# Side-chain replacements in a nanobody against a DUF2247 protein

The nanobody covers a patch of helices and connecting loops on a DUF2247 domain-containing protein from Bacillota, where exposed aliphatic and tyrosine side chains lie among polar and acidic ones. All structures and binding effects described here are computed, not measured.

Target sequence: MDSLIFELKYDFVSKRVQLTWKDILYAINRKLLPSDSAIEHATVKVSQGEEYNQTLLDLASLYKGESVQPYLDELARLDSGQDDTILNEKWLYLVLDWVFENKDNYADPLGIVEQIYADFDYPEVIASFVRYMPSDEPPLGTLELNEARLYEKWKDYLDIQRKRFSDTNFS

Starting nanobody sequence: QVQLQESGGGLVQPGGSLRLSCAASGSTSSINLMGWYRQAPGKQRELVAAIISDGRTIYADSVKGRFTISRDNAKNTVYLQMNSLKPEDTAVYYCTALLRDAVQFYWGQGTQVTVSS

Co-folded model of the target and the binder:
């Protein structure tokens, strides 16, 4: 099944969540980040990290366009923070936050939400602001008001997830 | 900006020794790491050795026990002492530096090391 392709910017995602090597691998494989984001993340880790290893340095040293996959595969395999369920939830949030912050660049941002819903295997947590899903609330009388309520629920979801993933940075 | 200038390459017989030097100039006070990579024809560039501003060193397995990296902080110069050289050490050796807040490595032009009888 064809999926929606986004390329988020590394700076956008790194400011919002703690990135693991499994995150970087997941995002590159799903085409959510360009592959040179692995090089960028490695450079940050080298500049800040207390531990160095050959794989990390080799990745950080690559020119743009060189293959990152062997180094990234090794770093992700060794990564001790291995809760795979959180990967899907984290990247769902990041993609929805990207679209919301850039919604003026899309002809139909709510249509993009519908595509994300399908691409992330219909996550229940966002169903309440997917435009074609049933609502347990009465209609508001106009299309414009009903759509405004959807944008409000989208924002509420983002506020909750932003706090959730910011709190993770303290643990 | 940082500029890197390598010296010390050449032709040497197996079992011989060479000492490479790399002098850094420009905005050198923020250098976090200096080191050496090498690239042989048809092969990927690989780490040889690196030295971090706190004194830690990293060596490729293929050179451990034979190569020593050191730094003269007063001269902003890194050295690579290469002993017991083998034909498989033949490559262009590139000096590199990473600044504390840089988004990429800085590279020298490279110096050829050839180990041949």
């Amino acid at each position: 099944m064809d999926s929606l392709i986004f390329e988020l910017k590394y700076d956008f995602v790194s400011k919002r969540v703690q990135l693991t090597w499994k995150d970087i691998l997941y995002a590159i494989n799903r085409k959510l980040l360009p592959s040179d984001s692995a090089i960028e993340h490695a450079t940050v880790k080298v500049s800040q990290g207390e531990e160095y290893n050959q794989t990390l340095l080799d990745l950080a040293s690559l020119y743009k366009g060189e293959s990152v996959q062997p180094y990234l595969d090794e770093l992700a395999r060794l990564d001790s923070g291995q809760d795979d369920t959180i990967l899907n939830e984290k990247w769902l949030y990041l993609v929805l936050d990207w679209v919301f912050e850039n919604k003026d660049n899309y002809a139909d941002p709510l249509g993009i939400v519908e595509q994300i819903y399908a691409d992330f295997d219909y996550p229940e947590v966002i169903a309440s602001f997917v435009r074609y899903m049933p609502s347990d609330e009465p209609p508001l009388g106009t299309l414009e008001l009903n759509e405004a309520r959807l944008y409000e629920k989208w924002k509420d979801y983002l506020d909750i997830q932003r706090k959730r993933f910011s709190d993770t940075n303290f643990s | 900006q940082v500029q890197l200038q390598e010296s010390g390459g050449g032709l040497v017989q197996p079992g011989g020794s060479l000492r490479l030097s790399c002098a850094a100039s420009g905005s050198t006070s923020s250098i976090n790491l200096m080191g050496w990579y090498r690239q042989a024809p048809g092969k990927q560039r690989e780490l040889v050795a690196a030295i971090i501003s706190d004194g830690r060193t990293i060596y490729a397995d293929s050179v451990k026990g034979r190569f020593t990296i050191s730094r003269d902080n007063a001269k902003n110069t890194v050295y690579l002492q290469m002993n017991s050289l083998k034909p498989e050490d033949t490559a262009v050796y590139y000096c590199t530096a990473l600044l504390r807040d840089a988004v990429q490595f800085y590279w020298g032009q490279g110096t050829q090391v050839t180990v041949s009888s």

Numbering runs sequentially along each chain, without an antibody scheme. At the start, the binder's Leu33 in CDR1 and Ile52, Arg56 and Ile58 in CDR2 gather around target Tyr52. In CDR3, Leu98 meets target Val46, and Phe105 lies over target Ala60 and Ser61. The binder's framework adds Tyr37, Arg45, Leu47 and Trp107 along the target's stretch from Gln54 to Glu66. Each step alters the best binder so far, called the parent sequence, and is compared with it.

Step 1. Engineered into the starting sequence, Asn32 to Ile and Arg100 to Ala tighten predicted binding. In CDR1, Asn32 hydrogen-bonds to target Tyr52, whereas Ile32 rests against target Ser47. Position 100 in CDR3 has no stable contact as either residue. Nonpolar packing against the helix may be worth more than an exposed hydrogen bond, but the two replacements cannot be credited separately. Both are carried forward.

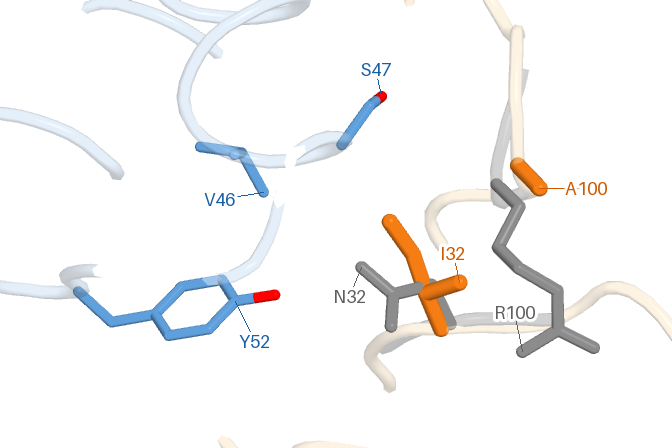
Asn32 to Ile and Arg100 to Ala, with old side chains in gray, new ones in orange, and target Val46, Ser47 and Tyr52 in blue. Here and below, any dashes link polar atoms that lie close in one sampled model; only those that persist from model to model count as bonds in the text.

Step 2. Given Ile58 to Asp and Leu99 to Arg, binding is expected to be greatly diminished. The parent's Ile58 lies against target Tyr52 and Leu57, while Leu99 has no steady partner on the target. The variant cannot be placed reliably, so its contacts are unknown. Burying a carboxylate on that hydrophobic patch is probably costly, although Arg99 could also disturb CDR3. Neither is kept.

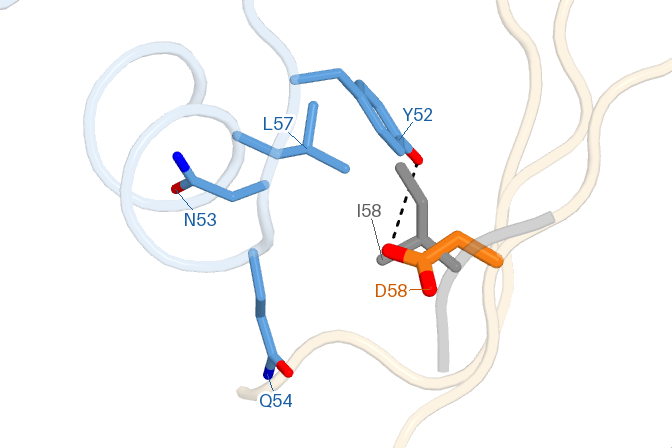
Ile58 to Asp, with target Tyr52, Asn53, Gln54 and Leu57.

Step 3. In the variant with Leu33 to Thr and Leu98 to Val, the binder's modelled hold is far weaker. Leu33 normally bridges target Tyr52 and Leu57, and Leu98 reaches target Val46; with the replacements, no trustworthy arrangement of the complex emerges. Both new side chains are shorter and branch close to the backbone, so they may fail to span those gaps. The parent sequence stands.

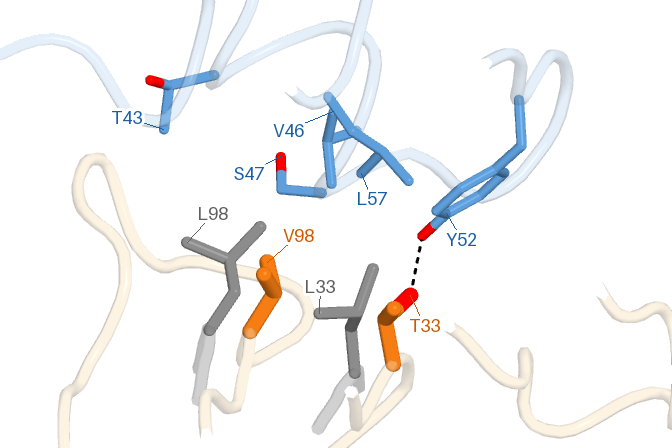
Leu33 to Thr and Leu98 to Val, with target Thr43, Val46, Ser47, Tyr52 and Leu57.

Step 4. Benchmarked against the parent sequence, Val103 to Leu ranks about equally for predicted binding. This CDR3 valine only grazes target Thr43, and the longer leucine settles against it. Elsewhere, binder Tyr37 gains a hydrogen bond to target Ser61, while binder Arg56 loses one to the backbone of target Glu50. These small changes may offset each other, and the replacement is not adopted here.

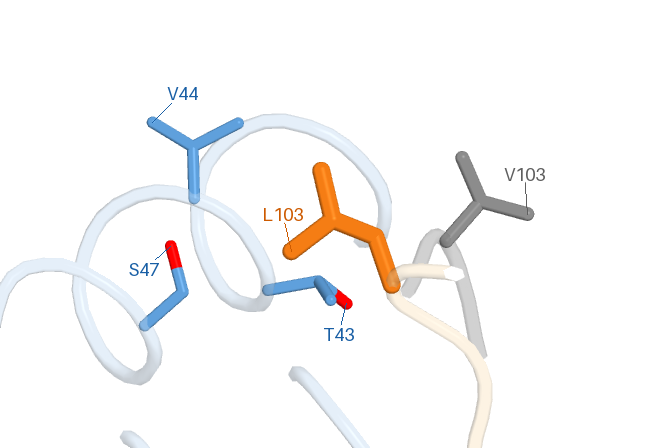
Val103 to Leu, with target Thr43, Val44 and Ser47.

Step 5. Introduced together, Met34 to Arg and Val103 to Leu are predicted to tighten binding. Where valine brushes target Thr43, Leu103 lightly touches Thr43, Val44 and Ser47, and binder Arg56 again loses its bond to target Glu50. Since the leucine alone is neutral, the comparison points to Arg34, at least in this pairing. Yet neither methionine nor arginine there makes a stable target contact, so the contacts do not explain the gain. Both replacements join the parent sequence.

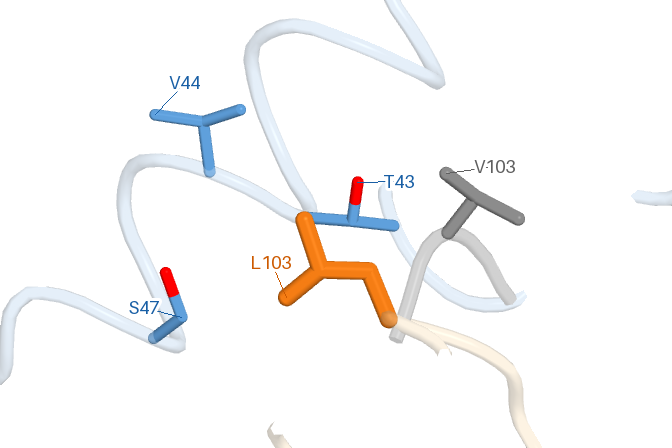
Val103 to Leu in the double variant, with target Thr43, Val44 and Ser47.

Step 6. With Leu103 to Tyr, expected binding is sharply diminished. The ring presses on target Thr43 and Val44, which leucine only skims. Across the interface, however, binder Ile58 leaves target Asn53, and binder Asp61 loses its backbone hydrogen bond to target Gln54. The bulky ring may tilt the nanobody, gaining local contact at the expense of the wider fit. Leucine stays.

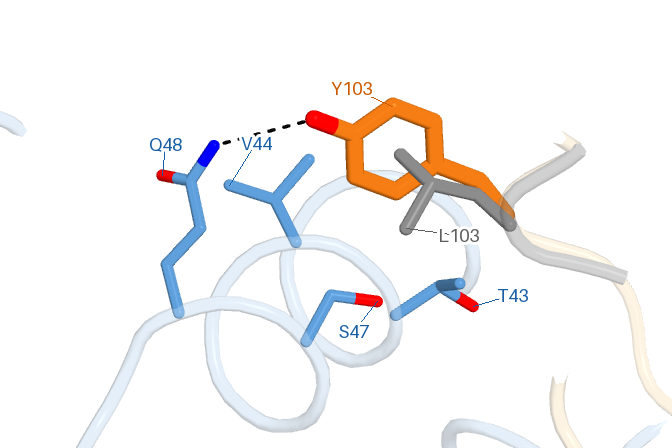
Leu103 to Tyr, with target Thr43, Val44, Ser47 and Gln48.

Step 7. In the variant carrying Ile52 to Val and Leu98 to Pro, the computed hold on the target is weaker. Both positions keep their partners, target Tyr52 and Val46 respectively. Other contacts reshuffle: binder Leu33 picks up target Tyr52, for example, while binder Arg45 trades a salt bridge with target Glu66 for a hydrogen bond to target Tyr63. Smaller side chains may bury less surface, and proline could strain CDR3. Both are discarded.

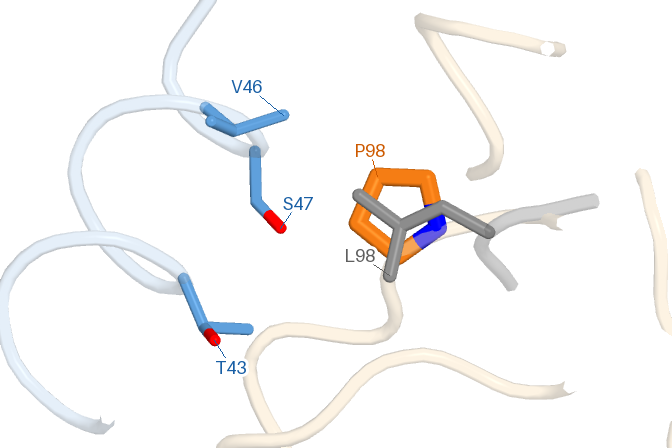
Leu98 to Pro, with target Thr43, Val46 and Ser47.

Step 8. Compared with the parent sequence, Ala50 to Ser with Leu98 to Asn ranks lower for predicted binding. Binder position 50 remains at the fringe of target Leu57, and Asn98 still meets target Val46, but binder Leu33 slips off Leu57. An amide is a poor partner for valine's methyl groups, so added polarity beside hydrophobic surface is a plausible cause, perhaps at both positions. The parent sequence is retained.

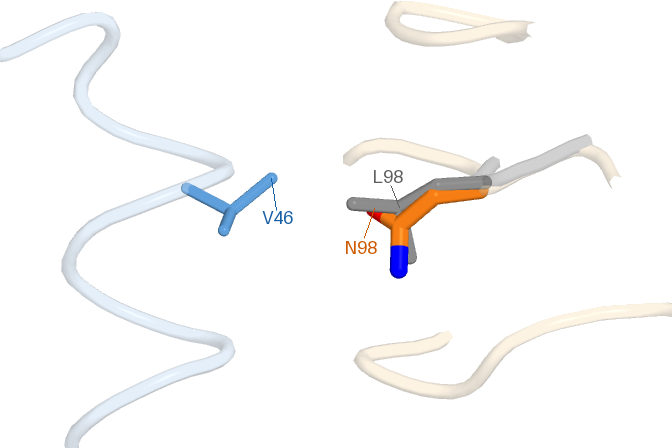
Leu98 to Asn, with target Val46.

Step 9. Built into the parent sequence, Ile52 to Tyr and Leu98 to Val loosen predicted binding severely. The binder's new tyrosine still contacts the target's Tyr52, and Val98 still contacts target Val46, while binder Asp61 loses its backbone bond to target Gln54. That seems too little to explain so large a drop. Crowding at 52 or short reach at 98 may contribute, and neither replacement is kept.

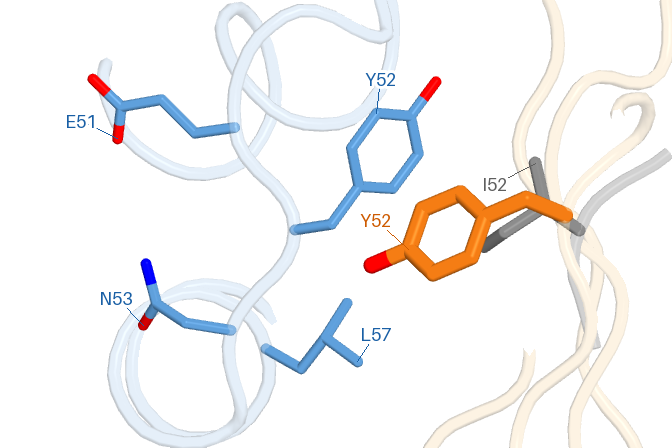
Binder Ile52 to Tyr, with target Glu51, Tyr52, Asn53 and Leu57.

Step 10. Given Leu98 to Phe, binding is expected to improve. Leucine reaches only target Val46, whereas the phenyl ring covers Thr43, Val46 and Ser47, neighbours on one face of a helix. Binder Leu33 also gains contact with target Tyr52. The benefit belongs to this single replacement, probably because a flat, nonpolar ring covers more of the helix without displacing the rest of the binder. Phe98 enters the parent sequence.

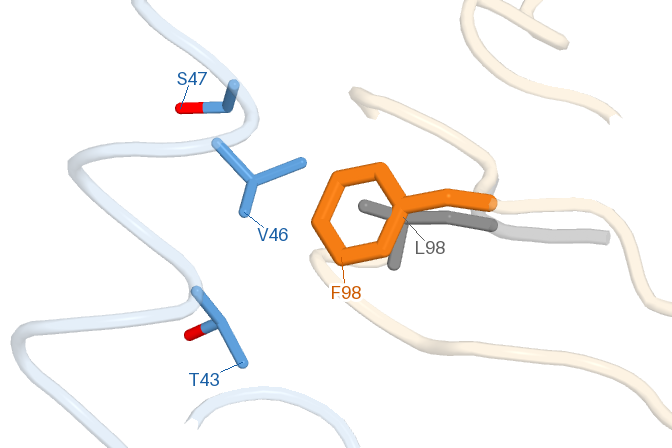
Leu98 to Phe, with target Thr43, Val46 and Ser47.

Step 11. In the variant with Arg56 to Lys and Ile58 to Val, the modelled hold is essentially unchanged. In this parent, Arg56 hydrogen-bonds to the backbone of target Gly49 and Glu50 and leans on Tyr52; lysine sustains none of this. Val58 keeps isoleucine's contacts with target Tyr52, Asn53 and Leu57, and binder Ile32 adds one with target Val46. The arginine's bonds may be worth little because water can satisfy the same groups. Neither replacement is adopted.

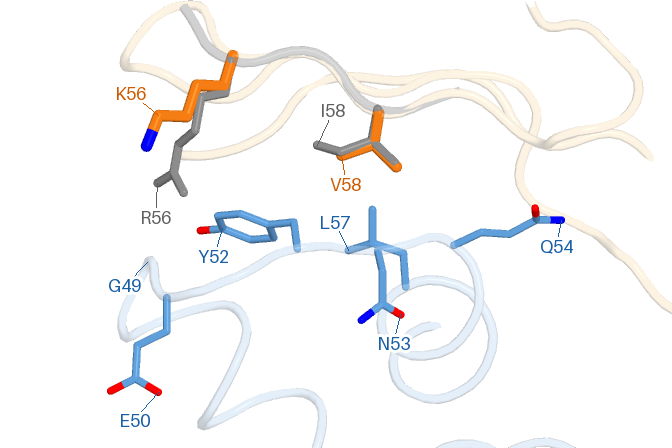
Arg56 to Lys and Ile58 to Val, with target Gly49, Glu50, Tyr52, Asn53 and Leu57.

Step 12. Set against the parent sequence, Phe98 to Gly with Phe105 to Tyr ranks far lower for predicted binding. The parent's two rings cover the target around Val46 and Ser61. The variant docks differently, with Gly98 just grazing target Tyr132, and Tyr105 bonding to the backbone of target Arg131 and Met133 while lying along Met133 to Ser135. These contacts more likely reflect loss of the original fit than a useful second site. Both phenylalanines remain.

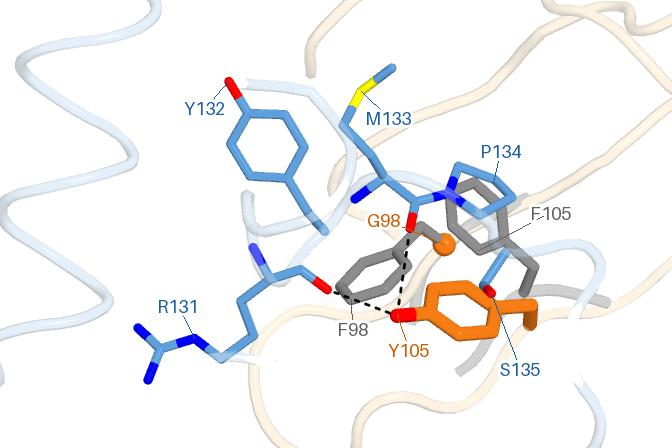
Phe98 to Gly and Phe105 to Tyr, with the old binder laid onto the new pose beside target Arg131 through Ser135.

Step 13. Engineered into the parent sequence, Ile52 to Thr preserves predicted binding. Threonine sits against target Tyr52 as isoleucine does. Both branch at the beta carbon, which suggests that a compact shape matters more here than a wholly nonpolar surface. With no clear gain, isoleucine stays.

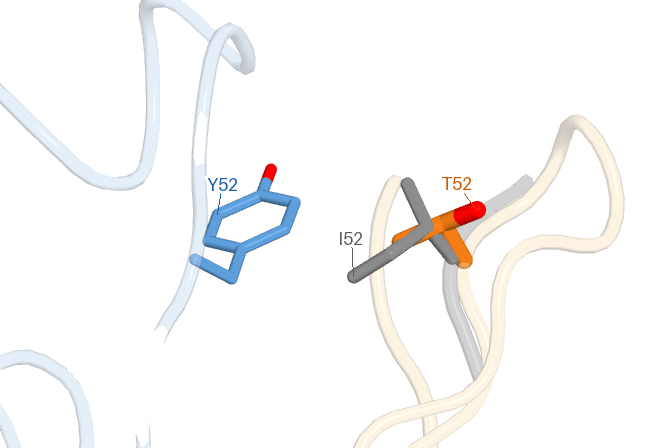
Binder Ile52 to Thr, with target Tyr52.

Step 14. Given Ile52 to Thr and Ser53 to Ile, expected binding is about the same. Thr52 again maintains the contact with target Tyr52, and binder position 53 has no lasting target contact as serine or isoleucine. The added hydrophobic group apparently finds nothing to cover. The parent sequence is unchanged.

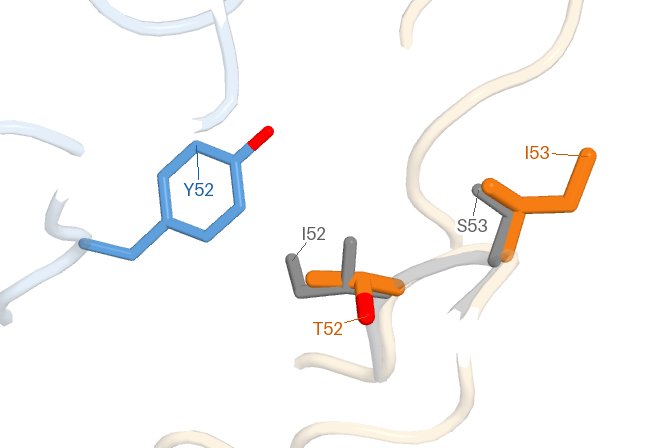
Binder Ile52 to Thr and Ser53 to Ile, with target Tyr52.

Step 15. With Leu33 to Lys and Arg56 to Gln, the binder's computed hold is much weaker. The parent's Leu33 sits on target Tyr52 and Leu57, and Arg56 engages the loop from target Gly49 to Tyr52, but the variant has no dependable docking geometry. Because step 11 gives up the arginine's contacts at no evident cost, the likelier culprit is Lys33, which would bring a charge onto hydrophobic surface. Both are dropped.

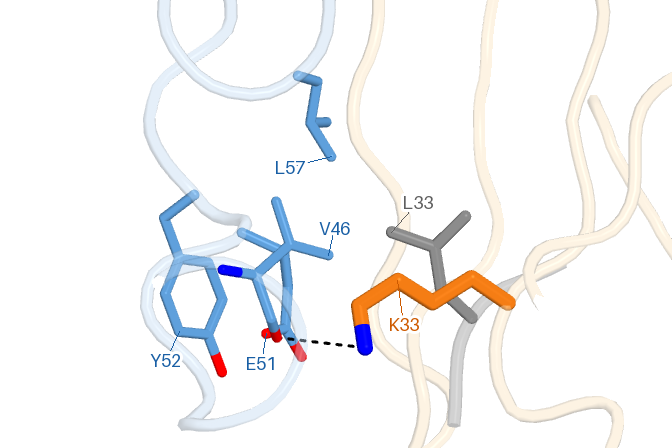
Leu33 to Lys, with target Val46, Glu51, Tyr52 and Leu57.

Step 16. Relative to the parent sequence, Ile58 to Gly with Phe98 to Trp ranks far lower for predicted binding. The variant's placement is too uncertain to assign contacts. Glycine removes the side chain that covers target Tyr52, Asn53 and Leu57, while tryptophan may be too large for phenylalanine's place on target Thr43, Val46 and Ser47. Either could account for the loss, and neither is carried forward.

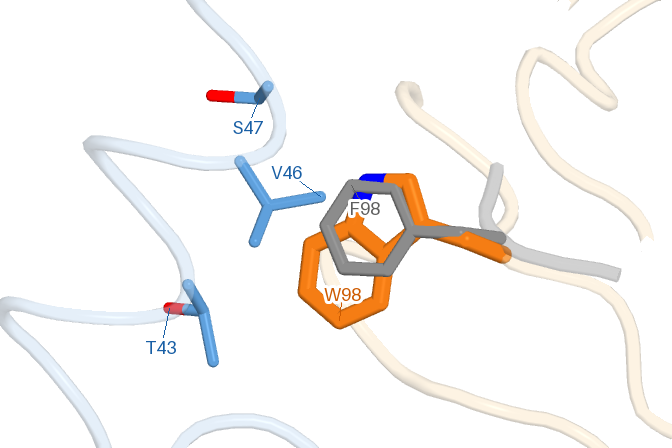
Phe98 to Trp, with target Thr43, Val46 and Ser47.

Step 17. Placed in the parent sequence, Ile58 to Val and Leu103 to Ser roughly preserve predicted binding. Val58 again retains the contacts with target Tyr52, Asn53 and Leu57. Ser103 exchanges leucine's packing against target Thr43 and Val44 for a hydrogen bond to Ser47, apparently an even trade on this partly polar helix. The parent sequence stands.

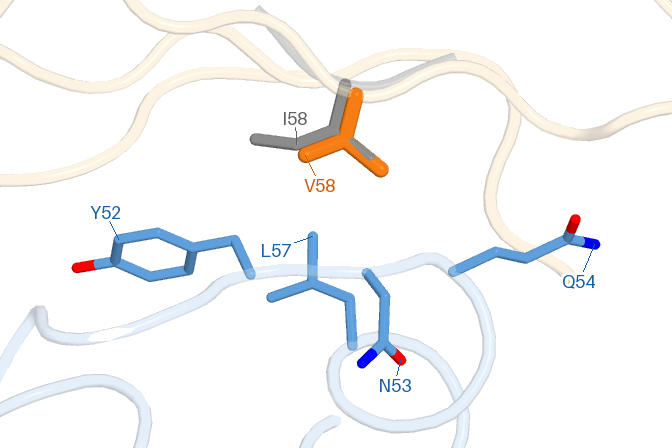
Ile58 to Val, with target Tyr52, Asn53, Gln54 and Leu57.

The best design overall comes from step 10 and carries Asn32 to Ile, Met34 to Arg, Leu98 to Phe, Arg100 to Ala and Val103 to Leu. Its predicted binding is far better than that of the starting nanobody, and its interface is modelled with confidence.

Final nanobody sequence: QVQLQESGGGLVQPGGSLRLSCAASGSTSSIILRGWYRQAPGKQRELVAAIISDGRTIYADSVKGRFTISRDNAKNTVYLQMNSLKPEDTAVYYCTAFLADALQFYWGQGTQVTVSS

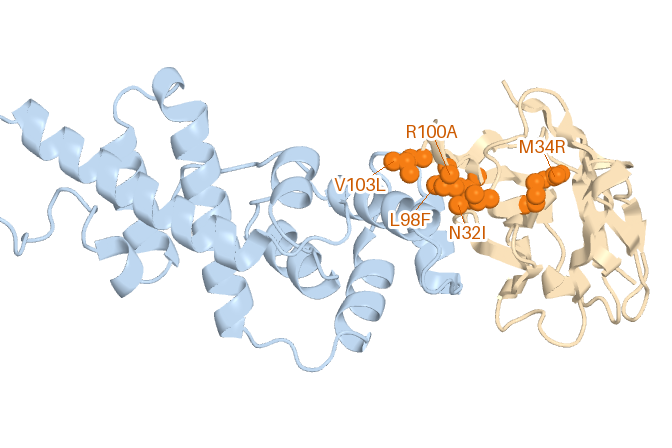
The whole final complex, with the target in pale blue, the binder in pale orange and the side chains that differ from the start as orange spheres.

The predictions favor a binder that lays nonpolar side chains on two neighbouring patches. On the target helix bearing Thr43, Val46 and Ser47, phenylalanine is the best residue tried at binder position 98, flanked by Ile32 and Leu103. On target Tyr52 and Leu57, the preference is for leucine at binder position 33, isoleucine or valine at 58, and isoleucine or threonine at 52. The binder's Tyr37, Arg45, Leu47, Phe105 and Trp107 complete the interface from target Gln54 to Tyr63, although their individual contributions are untested. Arg34 and Ala100 accompany predicted gains without any stable target contact.

There is latitude for isoleucine at binder position 53, lysine at 56 and serine at 103. The clearest thing to avoid is tyrosine at 103. Paired replacements also argue, less directly, against charge at 33 or 58, threonine at 33, glycine at 58, tyrosine at 52, and small or polar residues at 98. Overall, the predictions favor side chains sized to cover the two patches while leaving the rest of the nanobody seated.